The starting design is a 115-residue nanobody modelled against 7,8-dihydroneopterin aldolase from Bacteroidales. All structures and outcomes here are computational predictions, not experimental measurements.

Target sequence: MCISNIGTIELEGMQFFAFHGVLPEEREEGNLFIVDFKGKYDISAAMDSDELQDTLDYGKIHHIVASEMEIPSKLLENVAGRIARRIEREFPDIISFSISVAKQNPPVEGRAEWSRITVSGGREE

Starting nanobody: QLQLVESGGGLVQAGGSMRLSCAASRNFEDFMTGWHRQAPGKQRELVAKIFLDITYYADSVKGRFTISRDNTKNTVYLQMNSLKVEDTAVYYCAASHTRTREKYWGQGTQVTVSS

This is the structural model for those sequences.
Amino acid sequence: MCISNIGTIELEGMQFFAFHGVLPEEREEGNLFIVDFKGKYDISAAMDSDELQDTLDYGKIHHIVASEMEIPSKLLENVAGRIARRIEREFPDIISFSISVAKQNPPVEGRAEWSRITVSGGREE
Amino acid sequence: QLQLVESGGGLVQAGGSMRLSCAASRNFEDFMTGWHRQAPGKQRELVAKIFLDITYYADSVKGRFTISRDNTKNTVYLQMNSLKVEDTAVYYCAASHTRTREKYWGQGTQVTVSS
């Protein structure tokens, strides 16, 4: 029996009050956003060493997300793209990942609870 | 249909502290709530907002002001510490419904910071 060297590391439900949106009301009033991260990483070293530097540090992931969410974008694709590009740059050893950015109560004619974009990156996509 | 009443303003020395309160006439759980301020001769500016446990602060007040909310009392608070003369303004409570975007304002409370 063999345990895989590849682990899935998740940081889900990151909450932000932010000002992304096309409409002036969205940029002025803000809205609730939820960001989810999932990544695959070789965790074999951390399984043995119990050292933070040997794994994907989700504290750094949260910092990247928080920093980019503070900069308003018109489109969710734009802020999600900025987050994804920073993750690729700052974690060159990441195997694959996804970032989901969701806006609560988007301004559509009917009722929708969330508008969501998911961006994927890394070697395996 | 939602009424907001501010209280707690007044005169305070620079470096001092003050807590503002804003009581809502009914349940406001589905509202984003916050504080704006308007100094003499200036445009009204956002100071802080809160929804659920998520907060936002303007750069000029980060680290000095704390917004909080008590849904059982239908009240939002602004704790203002390390006050500066530049904080002198009329402070307005505001609430906007997360789904409909209807916005309501209080009548404002004066905060005066003396040197």
């Amino acid at each position: 029996m063999c345990i895989s060297n590849i682990g899935t590391i998740e940081l889900e439900g990151m909450q932000f009050f932010a000002f992304h949106g096309v409409l002036p009301e969205e940029r002025e009033e803000g809205n609730l956003f939820i960001v989810d991260f999932k990544g695959k990483y070789d965790i074999s070293a951390a399984m043995d060493s119990d050292e933070l530097q040997d794994t994907l540090d989700y504290g750094k992931i949260h910092h990247i997300v928080a920093s980019e969410m503070e900069i308003p974008s018109k489109l969710l694709e734009n802020v999600a793209g900025r987050i994804a590009r920073r993750i690729e740059r700052e974690f060159p050893d990441i195997i694959s990942f996804s970032i989901s950015v969701a806006k609560q109560n988007p301004p559509v004619e009917g009722r929708a609870e969330w508008s969501r974009i998911t961006v994927s990156g890394g070697r395996e996509e | 249909q939602l009424q907001l009443v501010e209280s707690g303003g007044g005169l305070v020395q620079a470096g001092g502290s003050m807590r503002l309160s804003c009581a809502a006439s009914r349940n406001f759980e589905d509202f984003m709530t916050g504080w704006h301020r308007q100094a003499p001769g200036k445009q009204r500016e956002l100071v802080a907002k809160i929804f659920l446990d998520i907060t936002y602060y303007a750069d000029s007040v980060k680290g000095r002001f704390t917004i909080s909310r008590d849904n059982t009392k239908n009240t939002v608070y602004l704790q203002m510490n390390s006050l500066k003369v530049e904080d002198t303004a009329v402070y307005y409570c505001a609430a906007s419904h997360t789904r409909t975007r209807e916005k309501y304002w209080g009548q404002g409370t004066q905060v005066t910071v003396s040197s």

Residues are numbered sequentially along each chain, without an antibody numbering scheme. The nanobody sits over a target strand running from Q15 to F17, with its own M32, K49, I54 and Y56 gathered around F17. Binder L46 and Y56 meet target F19, and binder F51 rests on target L32. The binder's K49 and K103 form salt bridges with target E29, while its R99 lies against target R111 and its R101 hydrogen-bonds to the backbone of target G30.

Each design is made from the best one so far, called the incumbent, and compared with it.

## Design 1: M32Y

Binder M32, in CDR1, lies against target F17. What happens when it becomes tyrosine?

Result: The substitution is favored by the calculation, and this design becomes the incumbent. Y32 keeps the F17 contact, adds target N31, and hydrogen-bonds to target Q104 and the backbone of target L32. Tyrosine probably suits the site because its ring packs while its hydroxyl reaches polar partners.

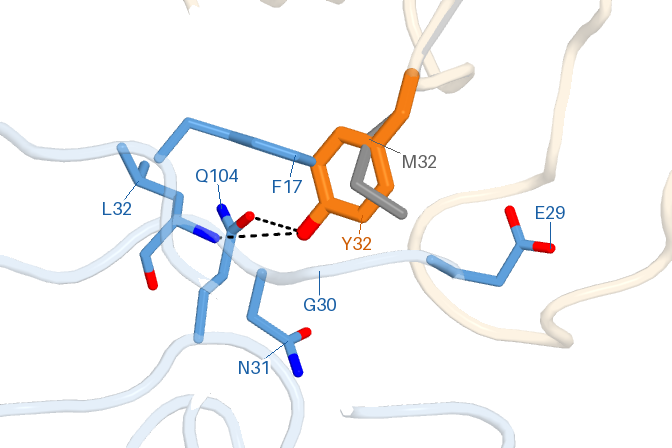
M32Y near target F17, N31, L32 and Q104, with the old side chain in gray, the new one in orange and target residues in blue. In every panel, a dashed line is a polar contact in that particular model; the discussion ignores those that don't recur across predictions.

## Design 2: K49N

In CDR2, K49 touches target F17 and holds target E29 through a salt bridge and a hydrogen bond to its backbone. How does asparagine compare?

Result: It is a predicted loss, so K49 stays. N49 retains the F17 contact and the hydrogen bond. The likely cost is giving up the salt bridge with nothing in return.

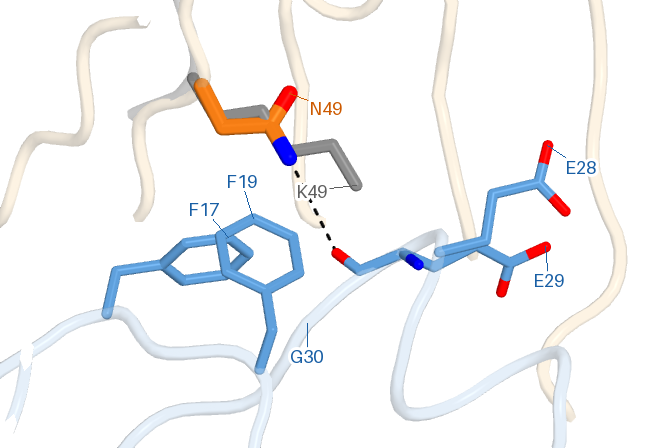
K49N with target F17, F19 and E29.

## Design 3: I54V

In the incumbent, CDR2 residue I54 covers target Q15, F16, F17 and L32. What follows from shortening it to valine?

Result: A predicted gain carries V54 into the incumbent. Valine touches the same target residues, and a salt bridge between binder K62 and target E70 disappears. These contacts do not explain the improvement.

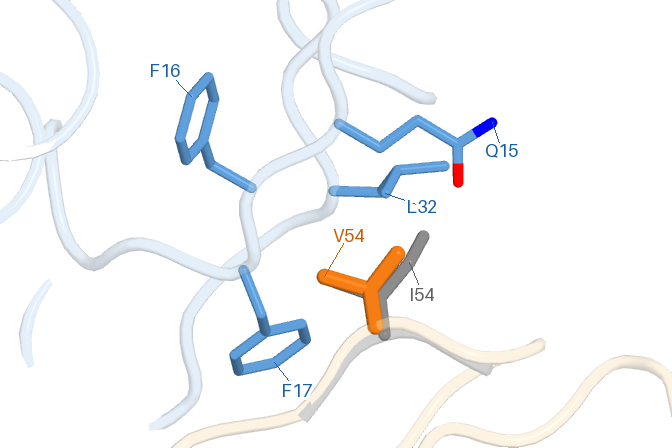
I54V beside target Q15, F16, F17 and L32.

## Design 4: K103H

K103 of CDR3 lies against target E29 and forms a salt bridge with it. How does the design fare with histidine there?

Result: The prediction is about the same, and the incumbent stands. H103 only grazes E29, and binder K49 loses its salt bridge too. New bridges from binder R101 to target E29 and from binder K62 to target E70 may compensate.

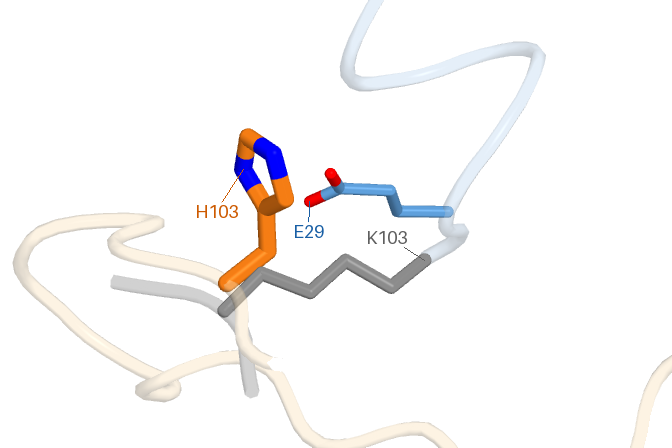
K103H next to target E29.

## Design 5: Y56G

The ring of Y56, in CDR2, rests on target F19. What is the effect of glycine, which has no side chain?

Result: The calculation strongly disfavors it, and Y56 is kept. G56 makes only a glancing contact with target F17, and binder K49 loses its salt bridge to target E29. Lost aromatic packing is the likely cause, perhaps compounded by a more flexible backbone.

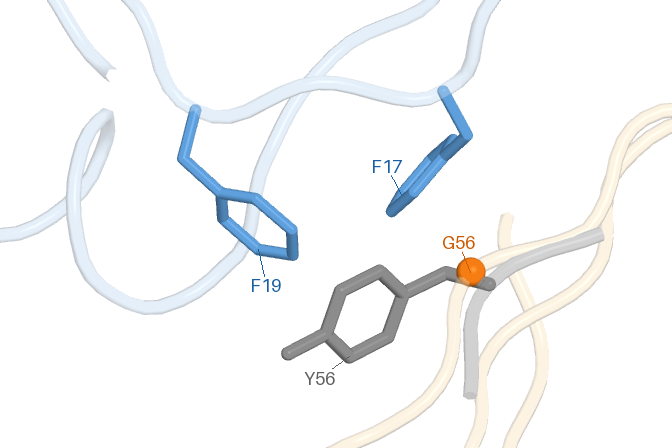
Y56G with target F17 and F19.

## Design 6: T98D

CDR3 residue T98 hydrogen-bonds through its backbone to target N105. What does aspartate do here?

Result: The predicted loss is large, so T98 remains. The nanobody can no longer be placed reliably on the target, leaving no contacts to interpret. Aspartate has the same backbone atoms, but its charge or shape may unsettle the loop.

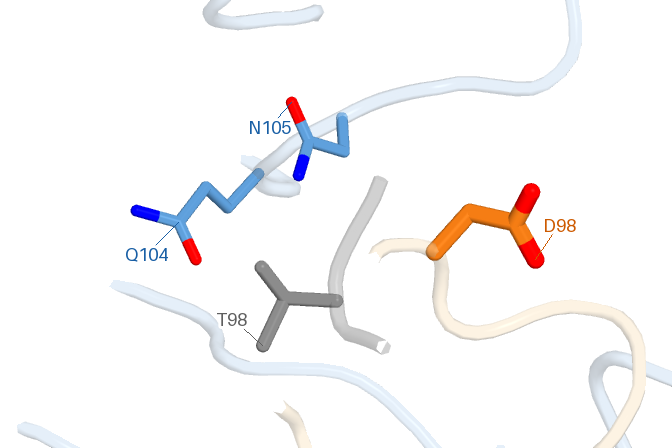
T98D near target Q104 and N105.

## Design 7: Y32T

Binder Y32 contacts target F17 and N31 and hydrogen-bonds to target Q104 and the L32 backbone. How does threonine, which also has a hydroxyl, compare?

Result: Threonine is disfavored by the calculation, and Y32 stays. T32 retains only the F17 contact, while binder R101 shifts a hydrogen bond from the backbone of target G30 to that of N105. Threonine is probably too short to put its hydroxyl where tyrosine does.

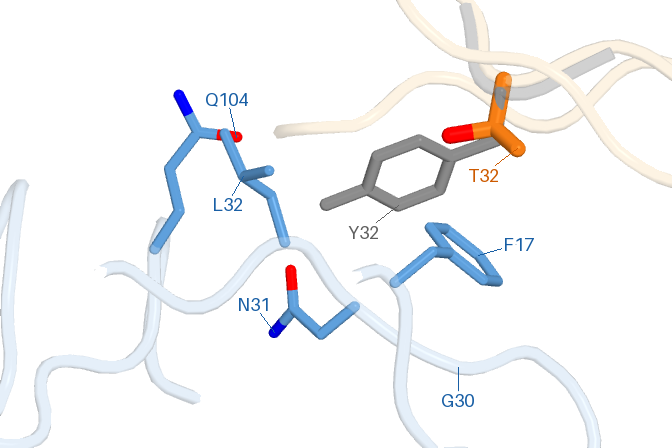
Y32T among target F17, N31, L32 and Q104.

## Design 8: R101S

From CDR3, R101 hydrogen-bonds to target N31 and the backbone of target G30. What happens with serine in its place?

Result: This is a large predicted loss, and the incumbent keeps R101. No dependable arrangement of the complex emerges. One plausible reason is that serine cannot span the distance to arginine's partners.

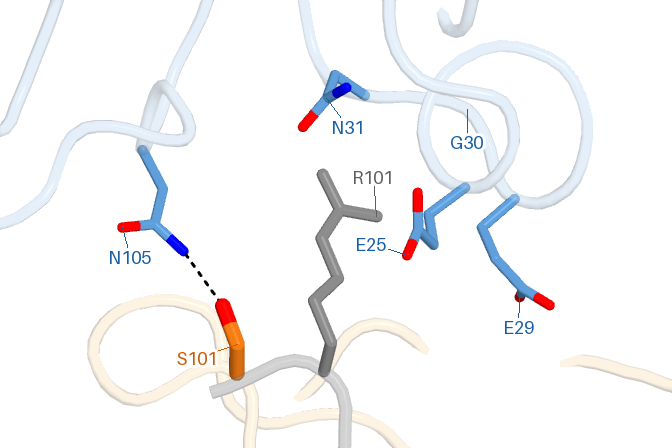
R101S with target E29, G30, N31 and N105.

## Design 9: F51R

F51, in CDR2, makes a hydrophobic contact with target L32. How does the calculation respond to arginine?

Result: It strongly disfavors the substitution, leaving F51 in place. R51 lies against target F17 instead of L32, and binder Y32 loses its hydrogen bonds to target Q104 and the L32 backbone. A long, charged side chain seems both to suit this nonpolar patch poorly and to disturb its neighbor.

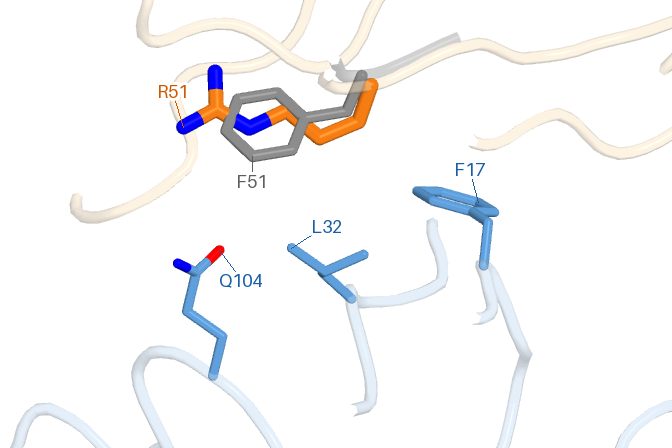
F51R beside target F17, L32 and Q104.

## Design 10: T55R

CDR2 residue T55 just brushes target F17. What does arginine do at this position?

Result: There is neither a clear predicted gain nor a loss, so T55 is retained. R55 finds no lasting partner on the target, though binder K62 gains a salt bridge with target E70. Position 55 probably lies outside the working interface.

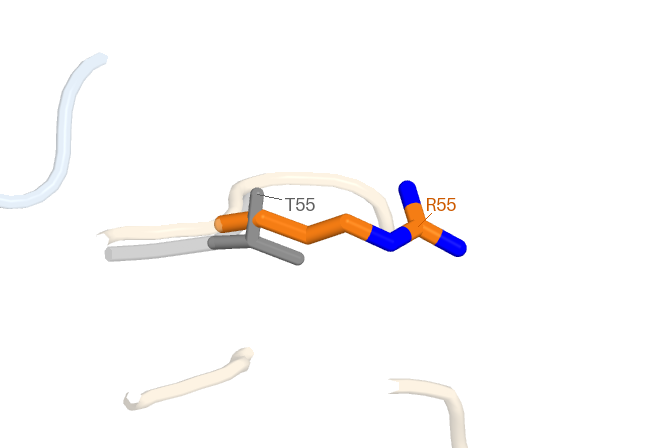
T55R, with no target residue near enough to be drawn.

## Design 11: F51L

Binder F51 presents an aromatic ring to target L32. What follows when an aliphatic leucine replaces it?

Result: Leucine brings a predicted loss and is not carried forward. L51 still touches target L32, so the contacts alone do not explain the outcome. A broad, flat ring may fill the space better than a branched chain.

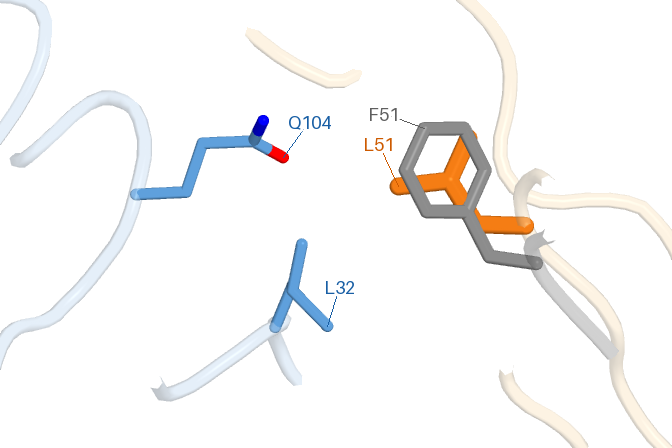
F51L near target L32 and Q104.

## Design 12: K49H

Binder K49 lies along target F17 and E29, pairing with the charge of E29 and hydrogen-bonding to its backbone. How does histidine fare?

Result: It is heavily disfavored by the calculation, and K49 stays. H49 keeps only the F17 contact, although binder R101 gains a salt bridge with E29. Losing the hydrogen bond as well as the charge may be why histidine costs more than asparagine.

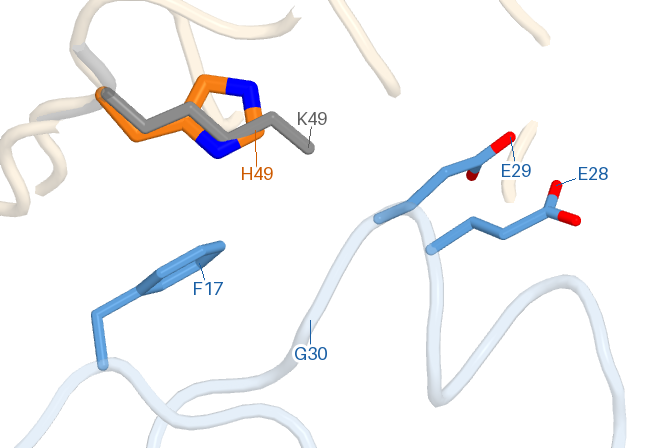
K49H with target F17, E28, E29 and G30.

## Design 13: K49Y

The incumbent's K49 again starts out engaging target F17 and E29. What is the outcome with tyrosine?

Result: The two designs come out roughly level, and the incumbent is unchanged. Y49 gives up E29 but lies against both target F17 and F19. Elsewhere, binder Y32 reaches target G30, and target E70 gains a salt bridge with binder K62 while nearing the like charge of binder D59. The added aromatic packing, which asparagine and histidine do not achieve, may offset the loss of E29.

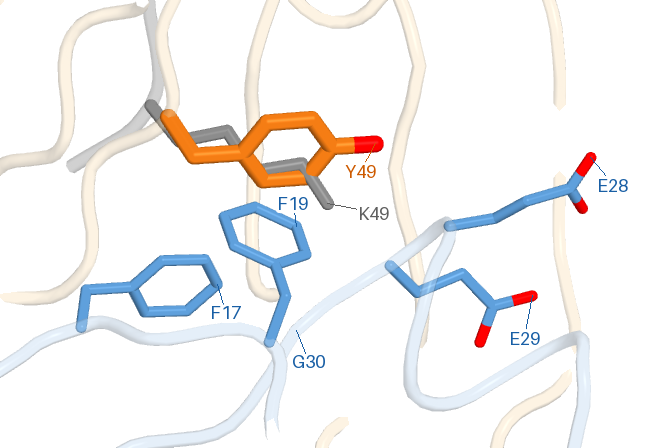
K49Y beside target F17, F19 and E29.

## Design 14: Y32L

Binder Y32 combines packing against target F17 and N31 with hydrogen bonds to target L32 and Q104. What happens with leucine?

Result: A large predicted loss leaves Y32 in place. The modelled complex is too uncertain to show new contacts. Leucine has neither ring nor hydroxyl, and since threonine costs less, its particular shape may also fit badly.

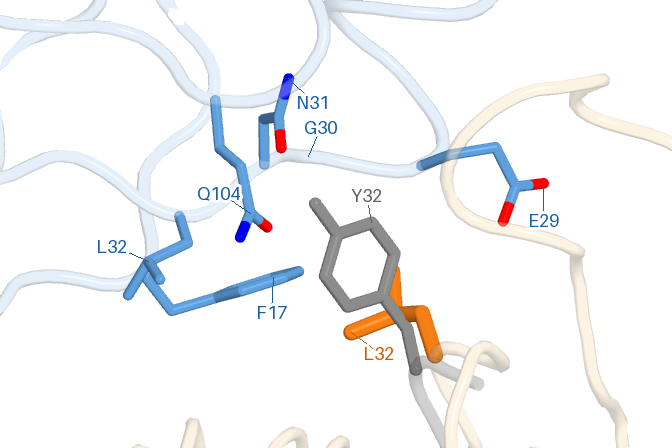
Y32L among target F17, N31, L32 and Q104.

## Design 15: F51Y and L52N

In CDR2, F51 rests on target L32, while L52 has no consistent contact with the target. How do tyrosine and asparagine perform together?

Result: The pair is favored by the calculation, and both substitutions enter the incumbent. Y51 still meets target L32 and N52 still has no steady partner, so the contacts offer no explanation. Keeping a ring while making the surface more polar may help, but neither substitution can be credited alone.

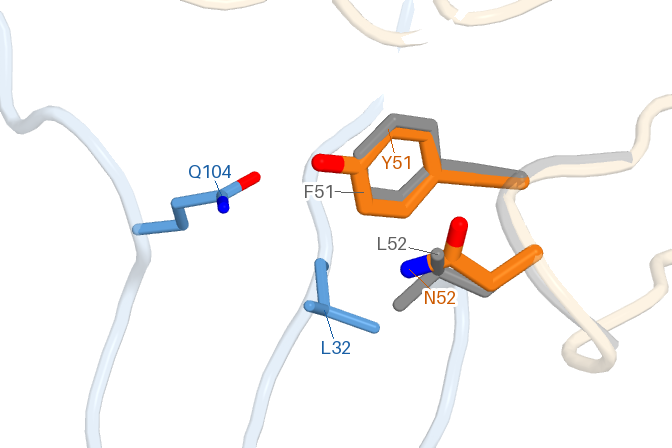
F51Y and L52N with target L32 and Q104.

## Design 16: Y32M

In the new incumbent, Y32 still touches target F17 and N31 and hydrogen-bonds to target L32 and Q104. What does restoring the original methionine do?

Result: The reversal is a predicted loss, and tyrosine remains. M32 contacts only F17. This agrees with the first design and suggests that tyrosine's extra contacts still matter after the CDR2 changes.

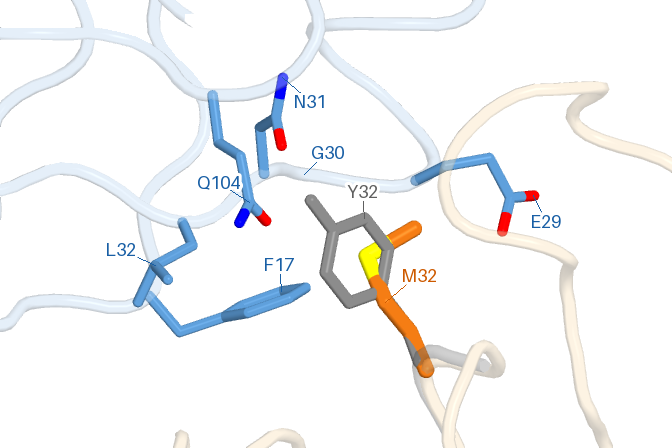
Y32M near target F17, N31, L32 and Q104.

## Design 17: Y32T and R99E

Binder Y32 engages target F17, N31, L32 and Q104. In CDR3, R99 lies against target N105 and R111, placing positive charges close together. What comes of pairing threonine at 32 with glutamate at 99?

Result: The calculation strongly disfavors the combination, and neither substitution is kept. E99 touches R111 and forms a salt bridge with it but leaves N105, whose backbone gains a hydrogen bond from binder R101. T32 keeps only F17. Y32T was already a loss alone and probably contributes, while the effect of R99E is not isolated.

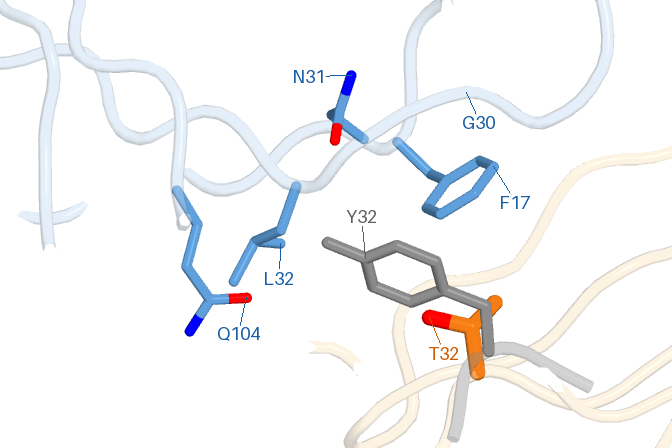
Y32T with target F17, N31, L32 and Q104.

## Design 18: S96F

S96, in CDR3, makes only slight contact with target E29. How does the much larger phenylalanine compare?

Result: The prediction hardly moves, so the incumbent keeps S96. F96 lies against target E25 and E29. A nonpolar ring probably earns little from touching these charged helix residues.

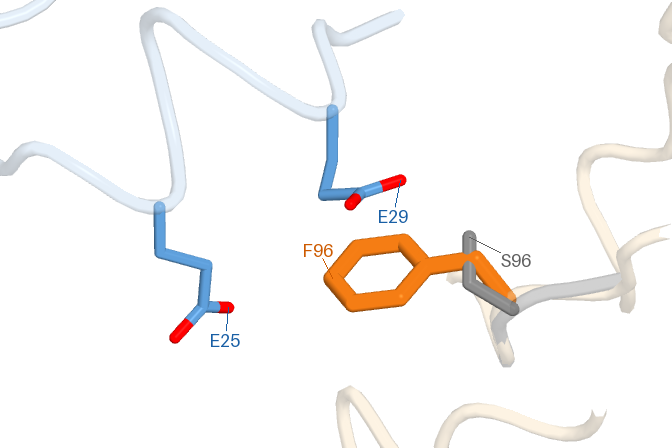
S96F beside target E25 and E29.

## The final design and what the target wants

The best design overall is design 15, which carries M32Y, F51Y, L52N and I54V. It is a large predicted gain over the start, with a moderately confident modelled interface.

Final nanobody: QLQLVESGGGLVQAGGSMRLSCAASRNFEDFYTGWHRQAPGKQRELVAKIYNDVTYYADSVKGRFTISRDNTKNTVYLQMNSLKVEDTAVYYCAASHTRTREKYWGQGTQVTVSS

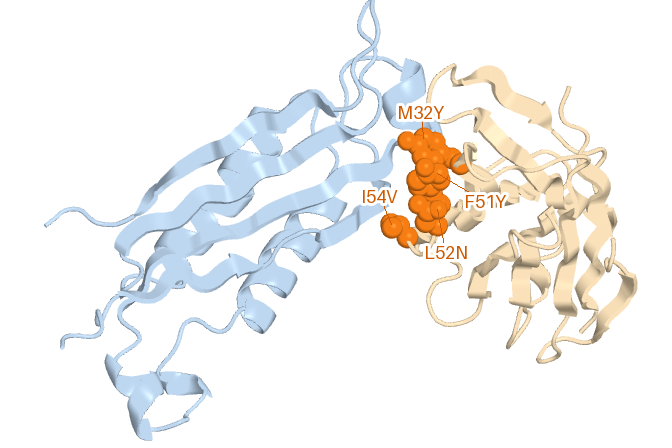
The whole final complex, with the target in pale blue, the binder in pale orange and the side chains that differ from the start as orange spheres.

The predictions favor a binder that covers target F17, F19 and L32 with aromatic side chains and hydrogen-bonds to the polar groups around them. The clearest preference is for tyrosine at binder position 32, where it reaches target Q104 and the L32 backbone. They also favor a ring at binder position 51, tyrosine over glycine at 56, and valine over isoleucine at 54. Y51 and N52 are supported only as a pair.

At binder position 49, the calculation prefers lysine paired with target E29, although tyrosine reaching target F19 does about as well. In CDR3 it favors keeping T98 and the long R101 near target N105 and N31. Binder positions 55, 96 and 103 tolerate the substitutions tried, without benefit.

The predictions argue against methionine, threonine or leucine at binder position 32, asparagine or histidine at 49, arginine or leucine at 51, glycine at 56, aspartate at 98 and serine at 101.